A minibinder against a DUF2188 domain-containing protein from Kribbella

The target is a DUF2188 domain-containing protein from Kribbella, and the sequence used may be one domain of it.

Target sequence: MSTPALSDKTPRRPAPGSDLARGVPAEFVETYYVDGAWHSRRHDSRVPFASGDDELDQIALGSQVARWNRLPHIIRTASGDIAEVLYVS

Starting binder sequence: QTINAFISRLSDDDLDEYINQLGDLIELAKGGKARKARARGGSRAAKKRRARRLYRRLVSLEPIFAVFDEN

This is the structural model for those sequences.
Amino acid sequence: MSTPALSDKTPRRPAPGSDLARGVPAEFVETYYVDGAWHSRRHDSRVPFASGDDELDQIALGSQVARWNRLPHIIRTASGDIAEVLYVS
Amino acid sequence: QTINAFISRLSDDDLDEYINQLGDLIELAKGGKARKARARGGSRAAKKRRARRLYRRLVSLEPIFAVFDEN
Repeated sequence: MSTPALSDKTPRRPAPGSDLARGVPAEFVETYYVDGAWHSRRHDSRVPFASGDDELDQIALGSQVARWNRLPHIIRTASGDIAEVLYVS
Repeated sequence: QTINAFISRLSDDDLDEYINQLGDLIELAKGGKARKARARGGSRAAKKRRARRLYRRLVSLEPIFAVFDEN
């Protein structure tokens, strides 16, 4: 099945790793890689609020939004595994 | 990718959601609480113009959002 709509920035979730499945928060900001670009989204929206070519830019942007919303920031690798979960104190 | 290319790829429903998210982010960047603008209606062209305007405003408040090429 192809991606939804003509333009698709919708995140795709690979199956979580075993430890990460138990530790994944229900509310978060997520930075992820799909189809050659990095994106940042909030858990309650399937539309990323930012997209771009640079991984570090998207991580920084996602972390700022996570801090503003007091949410953890999930950072995925390009393969879809969770590389890091950053919690806001 | 330019902001125009990104916006042009969004479905009408996704464009509405993106506009709402930009409004929330602008309010957060100003030190407030997220307050969603509940804009409804308008042509797709009008929505794209609004999204571009909101994006530029967000970037002026928080330069880290300058992740799209403007050219």

Nothing here was measured in a laboratory: the structures are computed, and each effect was called from a structure prediction model's own score of the interface.

1. The first mutant carried serine in place of Gln1, tyrosine in place of Phe6 and glutamine in place of Phe65. Its engagement with the target likely faded, so the starting design stayed the running best. Phe65, in the C-terminal loop, had packed on the target's Leu61, Val65 and Trp68, whereas Gln65 held no steady contact. In the first helix, Tyr6 kept target Pro48 and Ser51 and added a hydrogen bond to the Pro48 backbone. Residue 1 had only grazed Ser51. The binder also shifted its pose. Polar glutamine probably suited that greasy patch poorly, though the mutations were not separated.

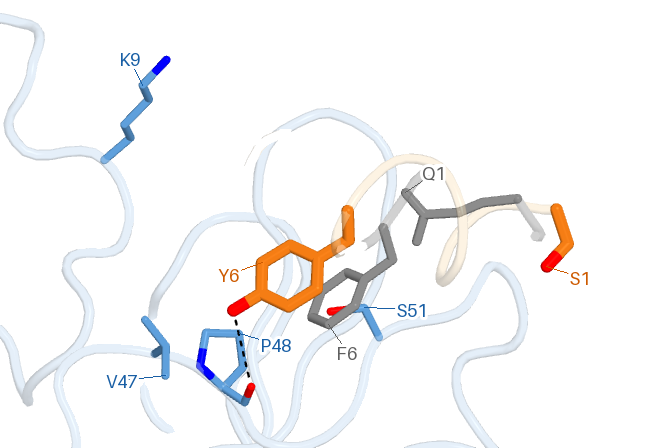
Tyrosine in place of Phe6 and serine in place of Gln1, with the old side chains gray, the new ones orange and target residues including Pro48 and Ser51 blue. Each close-up shows one of several predicted models, with close polar atoms joined by dashes; only those that persist from model to model count as bonds in the text.

2. Here alanine in place of Asn4, glutamate in place of Arg57 and leucine in place of Ile64 were examined. Binding to the target was predicted to be enhanced by them, and this mutant became the running best. Ile64, in the C-terminal loop, had packed on target Leu61; Leu64 reached both Ala60 and Leu61. Positions 4 and 57 touched nothing on the target before or after. Elsewhere, the binder's Asp24 gained a salt bridge with target Arg42, and Glu17 a hydrogen bond to the Arg46 backbone. Those opposite charges may have helped, but no single mutation can be credited.

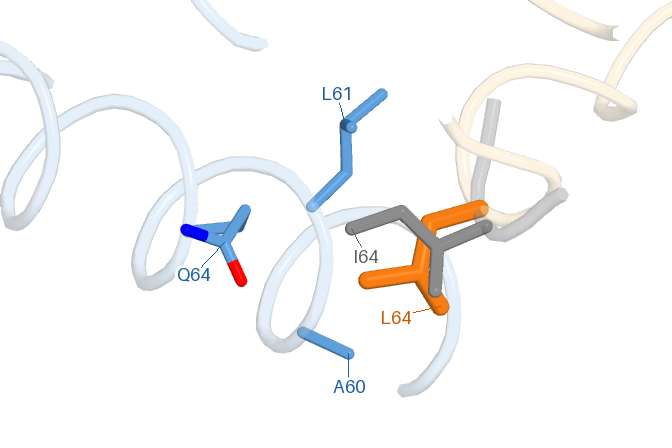
Leucine in place of Ile64, near target residues Ala60, Leu61 and Gln64.

3. It was leucine in place of Phe6, isoleucine in place of Leu25 and tryptophan in place of Phe65 that were evaluated next, and the resulting binder was predicted to be about as tight as the running best, which was kept. Leu6 still packed on target Pro48. In the second helix, Ile25 held Phe49 and Val65 but exchanged Trp68 for Arg42. Trp65 kept Trp68 and met Gln64, giving up Phe49, Leu61 and Val65. The pose shifted, and Leu64 lost its contacts. All three replacements were hydrophobic, which may be why little changed overall.

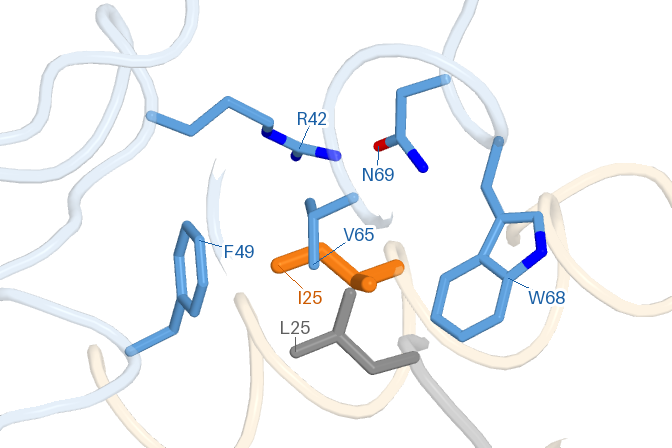
Isoleucine in place of Leu25, near target residues Phe49, Val65 and Trp68.

4. Arginine in place of Glu17 together with glutamine in place of Leu25 was likely, relative to the running best, strongly detrimental to binding the target, and was dropped. Both positions lie in the second helix. Glu17 had hydrogen-bonded to target Ser45 and the Arg46 backbone, while Leu25 had packed on Phe49, Val65 and Trp68. The mutant's placement was too uncertain for its new contacts to be read. A positive charge near target Arg46 and a polar group among hydrophobic residues are both plausible causes.

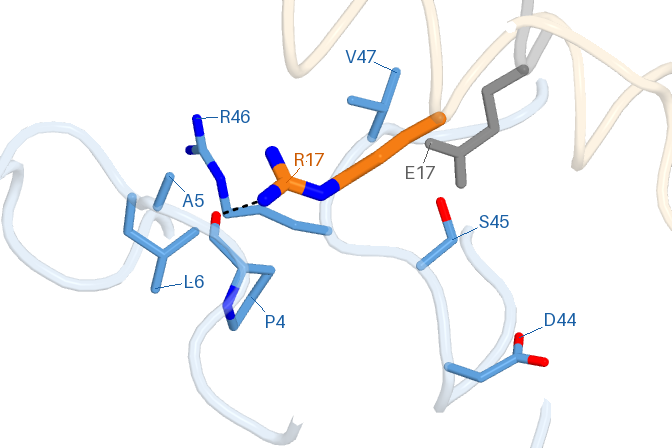
Arginine in place of Glu17, near target residues Ser45, Arg46 and Val47.

5. The next mutant had asparagine in place of Asp24, glycine in place of Leu64 and phenylalanine in place of Val67. Its engagement with the target likely faded sharply, and the running best stood. Asn24, in the second helix, lost the salt bridge with target Arg42. In the C-terminal loop, Gly64 scarcely met Leu61, while Phe67 packed on Ala50, which Val67 had only grazed. Tyr18 and Phe65 also came away from target Phe49. Lost charge pairing and lost hydrophobic bulk probably both counted, in unknown shares.

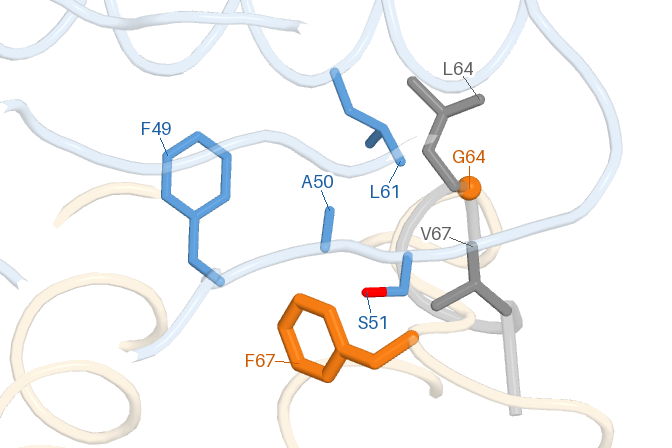
Phenylalanine in place of Val67 and glycine in place of Leu64, with the old binder laid onto the new pose near target Ala50 and Leu61.

6. Here histidine in place of Gln1, tyrosine in place of Ser11 and methionine in place of Gln21 were examined. Binding to the target was predicted to be essentially unaffected by them, and the mutant was not carried forward. In the second helix, Gln21 had hydrogen-bonded to target Ser45 and the Val47 backbone and packed on Phe49; Met21 packed on Arg42 instead. Tyr11, in a loop, newly packed on target Lys9, and His1 found no steady partner. The Tyr11 contact may have offset the lost hydrogen bonds.

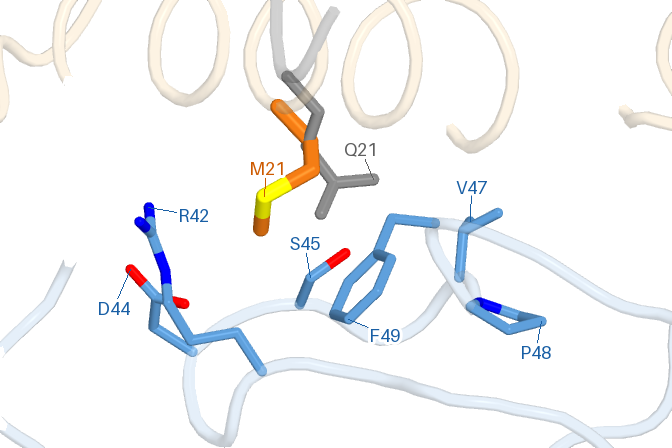
Methionine in place of Gln21, near target residues Arg42, Ser45 and Val47.

7. It was tyrosine in place of Asp14, glutamate in place of Asp24 and isoleucine in place of Glu62 that were evaluated, and the resulting binder was predicted to be a far looser one than the running best, which remained. In the second helix, Tyr14 kept target Val47 and added Pro11 and Arg46, and Glu24 preserved the salt bridge with Arg42. In the loop, Ile62 still packed on Trp68. However, Leu28 and Ala29 both lost Trp68. The contacts do not account for so large a drop.

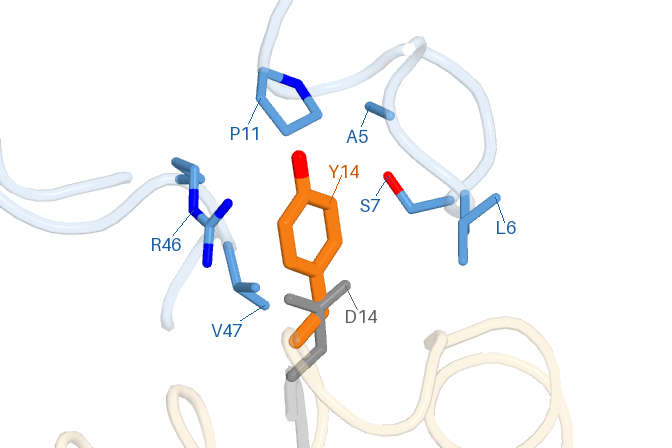
Tyrosine in place of Asp14, near target residues Pro11, Arg46 and Val47.

8. Leucine in place of Tyr18 with arginine in place of Ser60 was likely, relative to the running best, beneficial for binding the target, and the mutant became the new running best. In the second helix, Tyr18 had packed on target Val47 and Phe49; Leu18 kept only Val47. Position 60, in the third helix, touched no target residue either way. Phe6 regained Ser51, but Glu17 lost its hydrogen bond to the Arg46 backbone. These mixed changes leave the gain unexplained.

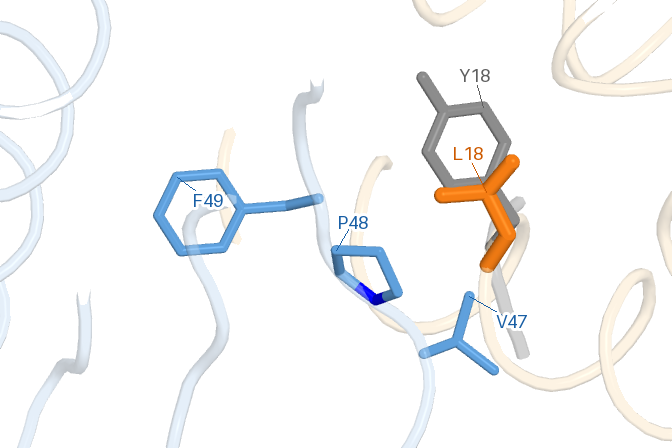
Leucine in place of Tyr18, near target residues Val47 and Phe49.

9. This mutant had asparagine in place of Glu17, glutamine in place of Leu25 and tyrosine in place of Leu64. Its engagement with the target likely faded sharply, and it was set aside. Glu17 had bonded to target Ser45 and packed on Val47, Leu25 had covered Phe49, Val65 and Trp68, and Leu64 had met Ala60 and Gln64. None of the replacements could be placed reliably. Glutamine's polarity again looks ill-suited to the hydrophobic site at Leu25, although position 17 changed both times.

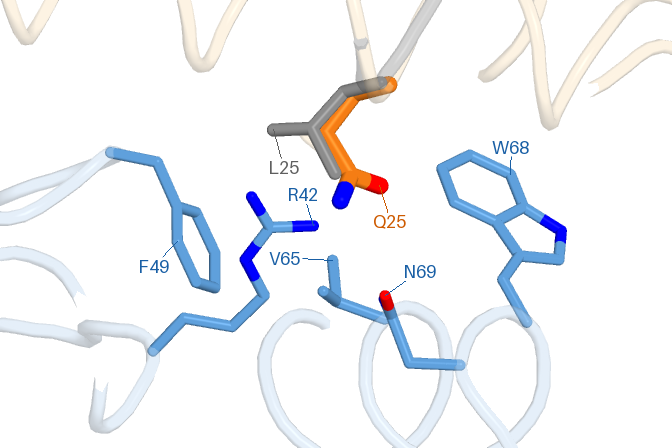
Glutamine in place of Leu25, laid onto the earlier design's pose near target Phe49, Val65 and Trp68.

10. Here proline in place of Ala34 was examined alone. Binding to the target was predicted to be enhanced by it, and it was carried forward. The residue sits in the loop after the second helix and touched no target residue before or after. The only listed change was that Leu25 no longer packed on target Val65. The gain belongs to this mutation, but the contacts do not explain it.

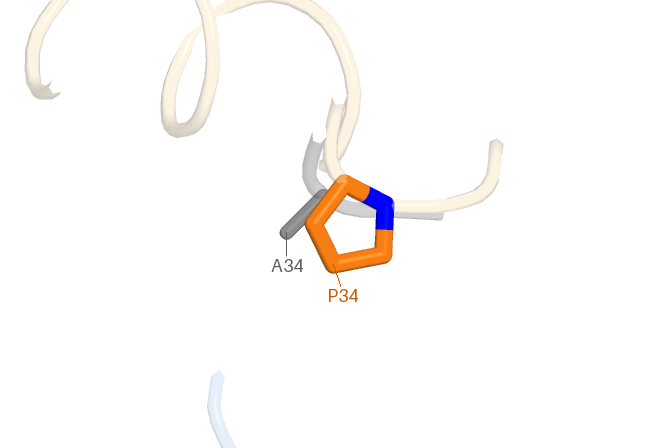
Proline in place of Ala34, with no target residue close enough to be drawn.

11. It was leucine in place of Phe6, tyrosine in place of Asp24 and alanine in place of Val67 that were evaluated, and the resulting binder was predicted to be far looser than the running best, which was retained. Leu6 kept target Pro48 but traded Ser51 for Pro11. Tyr24 packed on Arg42 without the former salt bridge, and Ala67 lost Leu61. Phe68 gained Asp57, Gln58 and Leu61. Losing the negative charge facing Arg42 may have weighed most, though this was not isolated.

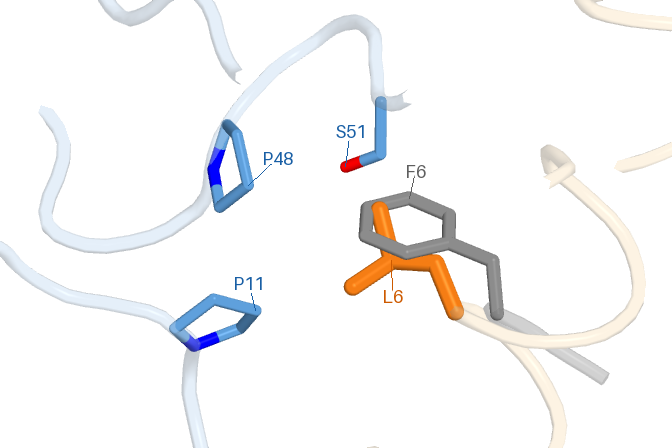
Leucine in place of Phe6, near target residues Pro11, Pro48 and Ser51.

12. Leucine in place of Phe6, phenylalanine in place of Leu10 and asparagine in place of Asp24 were together likely, relative to the running best, strongly detrimental to binding the target, and were not kept. Leu6 held target Pro48 but lost Ser51. Phe10, in the loop after the first helix, kept Val47 and added Pro48. Asn24 had no steady contact, and Tyr55 lost its hydrogen bond to the Phe49 backbone. Neutral asparagine's failure to pair with Arg42 is again a plausible contributor.

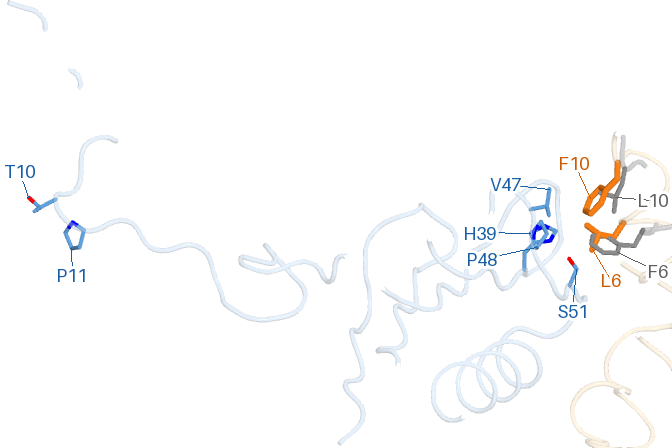
Leucine in place of Phe6 and phenylalanine in place of Leu10, near target Val47, Pro48 and Ser51.

13. The next mutant had a single mutation, lysine in place of Leu15. Its engagement with the target likely faded sharply, and the running best was unchanged. Leu15, in the second helix, had no steady target contact, and the mutant's pose was not dependable enough to show new ones. Leucine may have served the binder's own hydrophobic packing, which a charged lysine would disturb.

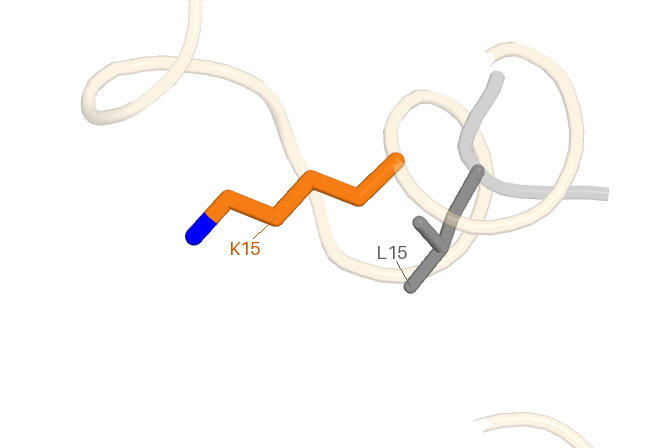
Lysine in place of Leu15, laid onto the earlier design's pose, with no target residue close enough to be drawn.

14. Here glutamate in place of Arg9, isoleucine in place of Leu28 and methionine in place of Tyr55 were examined. Binding to the target was predicted to be greatly diminished by them, and they were discarded. Arg9, in the first helix, had only grazed target Lys9, and Glu9 made no steady contact. Ile28 still packed on Trp68, but Leu25 lost it. In the third helix, Met55 lacked the hydroxyl of Tyr55 and lost the hydrogen bond to the Phe49 backbone, a likely contributor.

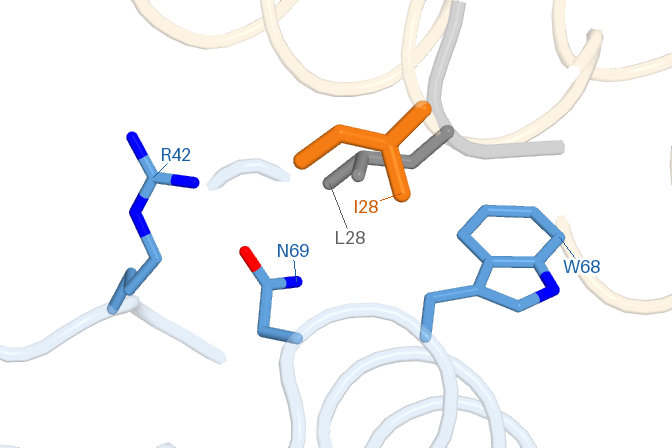
Isoleucine in place of Leu28, near target residues Arg42, Trp68 and Asn69.

15. It was leucine in place of Arg9 that was evaluated alone, and the resulting binder was predicted to be looser than the running best, which stayed. Leu9 packed on target Lys9, which Arg9 had scarcely met. Meanwhile, Leu18 lost Val47 and Gln21 lost Phe49, while Leu25 gained Val65. The new contact, a nonpolar side chain against a charged one, probably did not repay those losses.

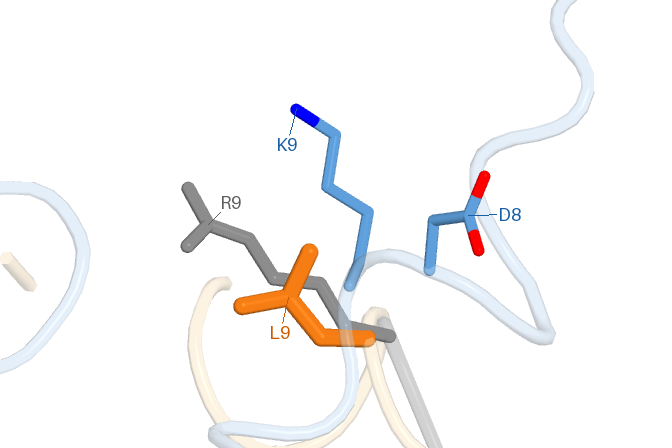
Leucine in place of Arg9, near target residues Asp8 and Lys9.

16. Glycine in place of Phe6 with aspartate in place of Ala29 was likely, relative to the running best, strongly detrimental to binding the target, and was rejected. Gly6 lost target Pro48 and Ser51, while Asp29, in the second helix, still packed on Trp68. Tyr55 lost its hydrogen bond to the Phe49 backbone, and Phe68 moved onto Asp57, Gln58 and Leu61. Glycine has no side chain to fill the space of Phe6, a probable but unisolated cause.

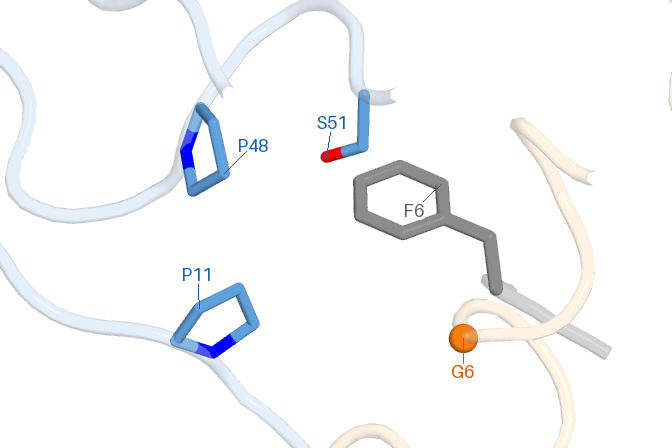
Glycine in place of Phe6, near target residues Pro11, Pro48 and Ser51.

17. This mutant had valine in place of Gln1, tryptophan in place of Phe6 and aspartate in place of Arg9. Its engagement with the target likely faded sharply, and it went no further. Trp6 kept target Pro48 and exchanged Ser51 for Phe49 and Ala50. Val1 and Asp9 had no steady contact, and Tyr55 again lost the Phe49 backbone. Tryptophan's extra bulk may have disturbed the fit, but the contacts do not settle it.

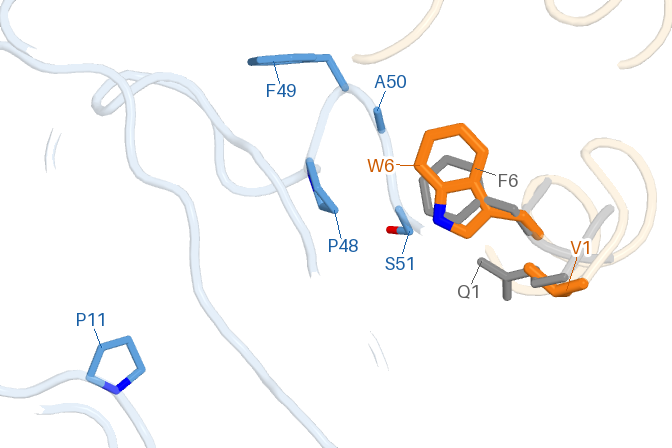
Tryptophan in place of Phe6 and valine in place of Gln1, near target Pro48, Phe49 and Ala50.

18. Here methionine in place of Leu18 and isoleucine in place of Leu64 were examined. Binding to the target was predicted to be diminished by them, and the running best stood. Met18 kept target Val47 and added Phe49; Ile64 kept Ala60 and Leu61 but lost Gln64. Gln21 lost Phe49, and Tyr55 its hydrogen bond to that residue's backbone. Those secondary losses may outweigh the small gain at position 18.

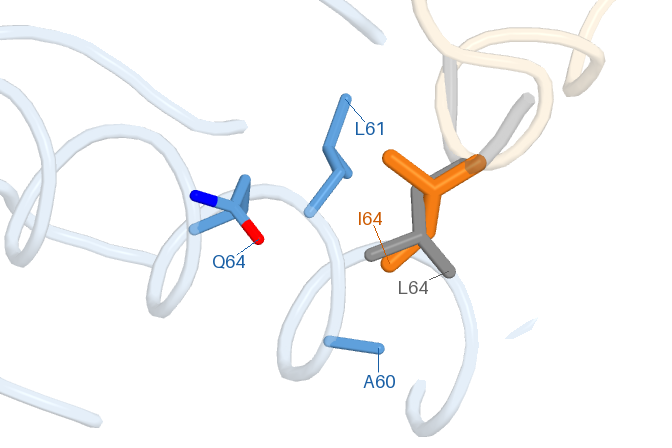
Isoleucine in place of Leu64, near target residues Ala60, Leu61 and Gln64.

The overall best was the mutant from trial 10, predicted to bind far better than the starting design. It combined Ala4, Leu18, Pro34, Glu57, Arg60 and Leu64.

Final binder sequence: QTIAAFISRLSDDDLDELINQLGDLIELAKGGKPRKARARGGSRAAKKRRARRLYRELVRLEPLFAVFDEN

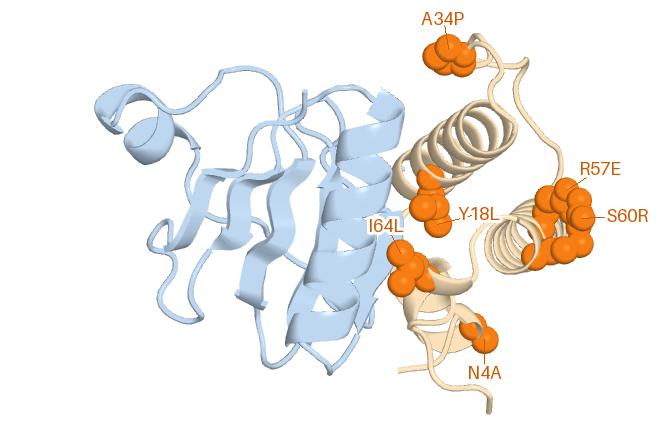
The whole final complex, with the target pale blue, the binder pale orange and the side chains that differ from the start shown as orange spheres.

What this target wants, as far as the predictions favor it, is a hydrophobic core ringed by matched polar contacts. Leu25, Leu28 and Phe65 cover target Phe49 and Trp68 between them, and Leu64 covers Ala60 and Leu61. These positions call for hydrophobic side chains, and glutamine at 25 or 65 appeared only in weaker mutants. Phe6 suits Pro48 and Ser51; leucine there was tolerated once, but tyrosine, tryptophan and glycine came only with losses.

Around that core, acidic residues at 14 and 24 can pair with target Arg46 and Arg42, and Glu17 with Ser45. Neutral replacements at 24 always accompanied large losses, yet glutamate kept the salt bridge in a mutant that also fared far worse, so charge alone is not enough. Tyr55 is worth keeping for its hydrogen bond to the Phe49 backbone. Gln21 bonds well but seems more replaceable.

Positions away from the target matter too: Pro34 helped on its own, while lysine at 15 and leucine at 9 each hurt on their own. Most other lessons come from combined mutations and deserve testing one at a time.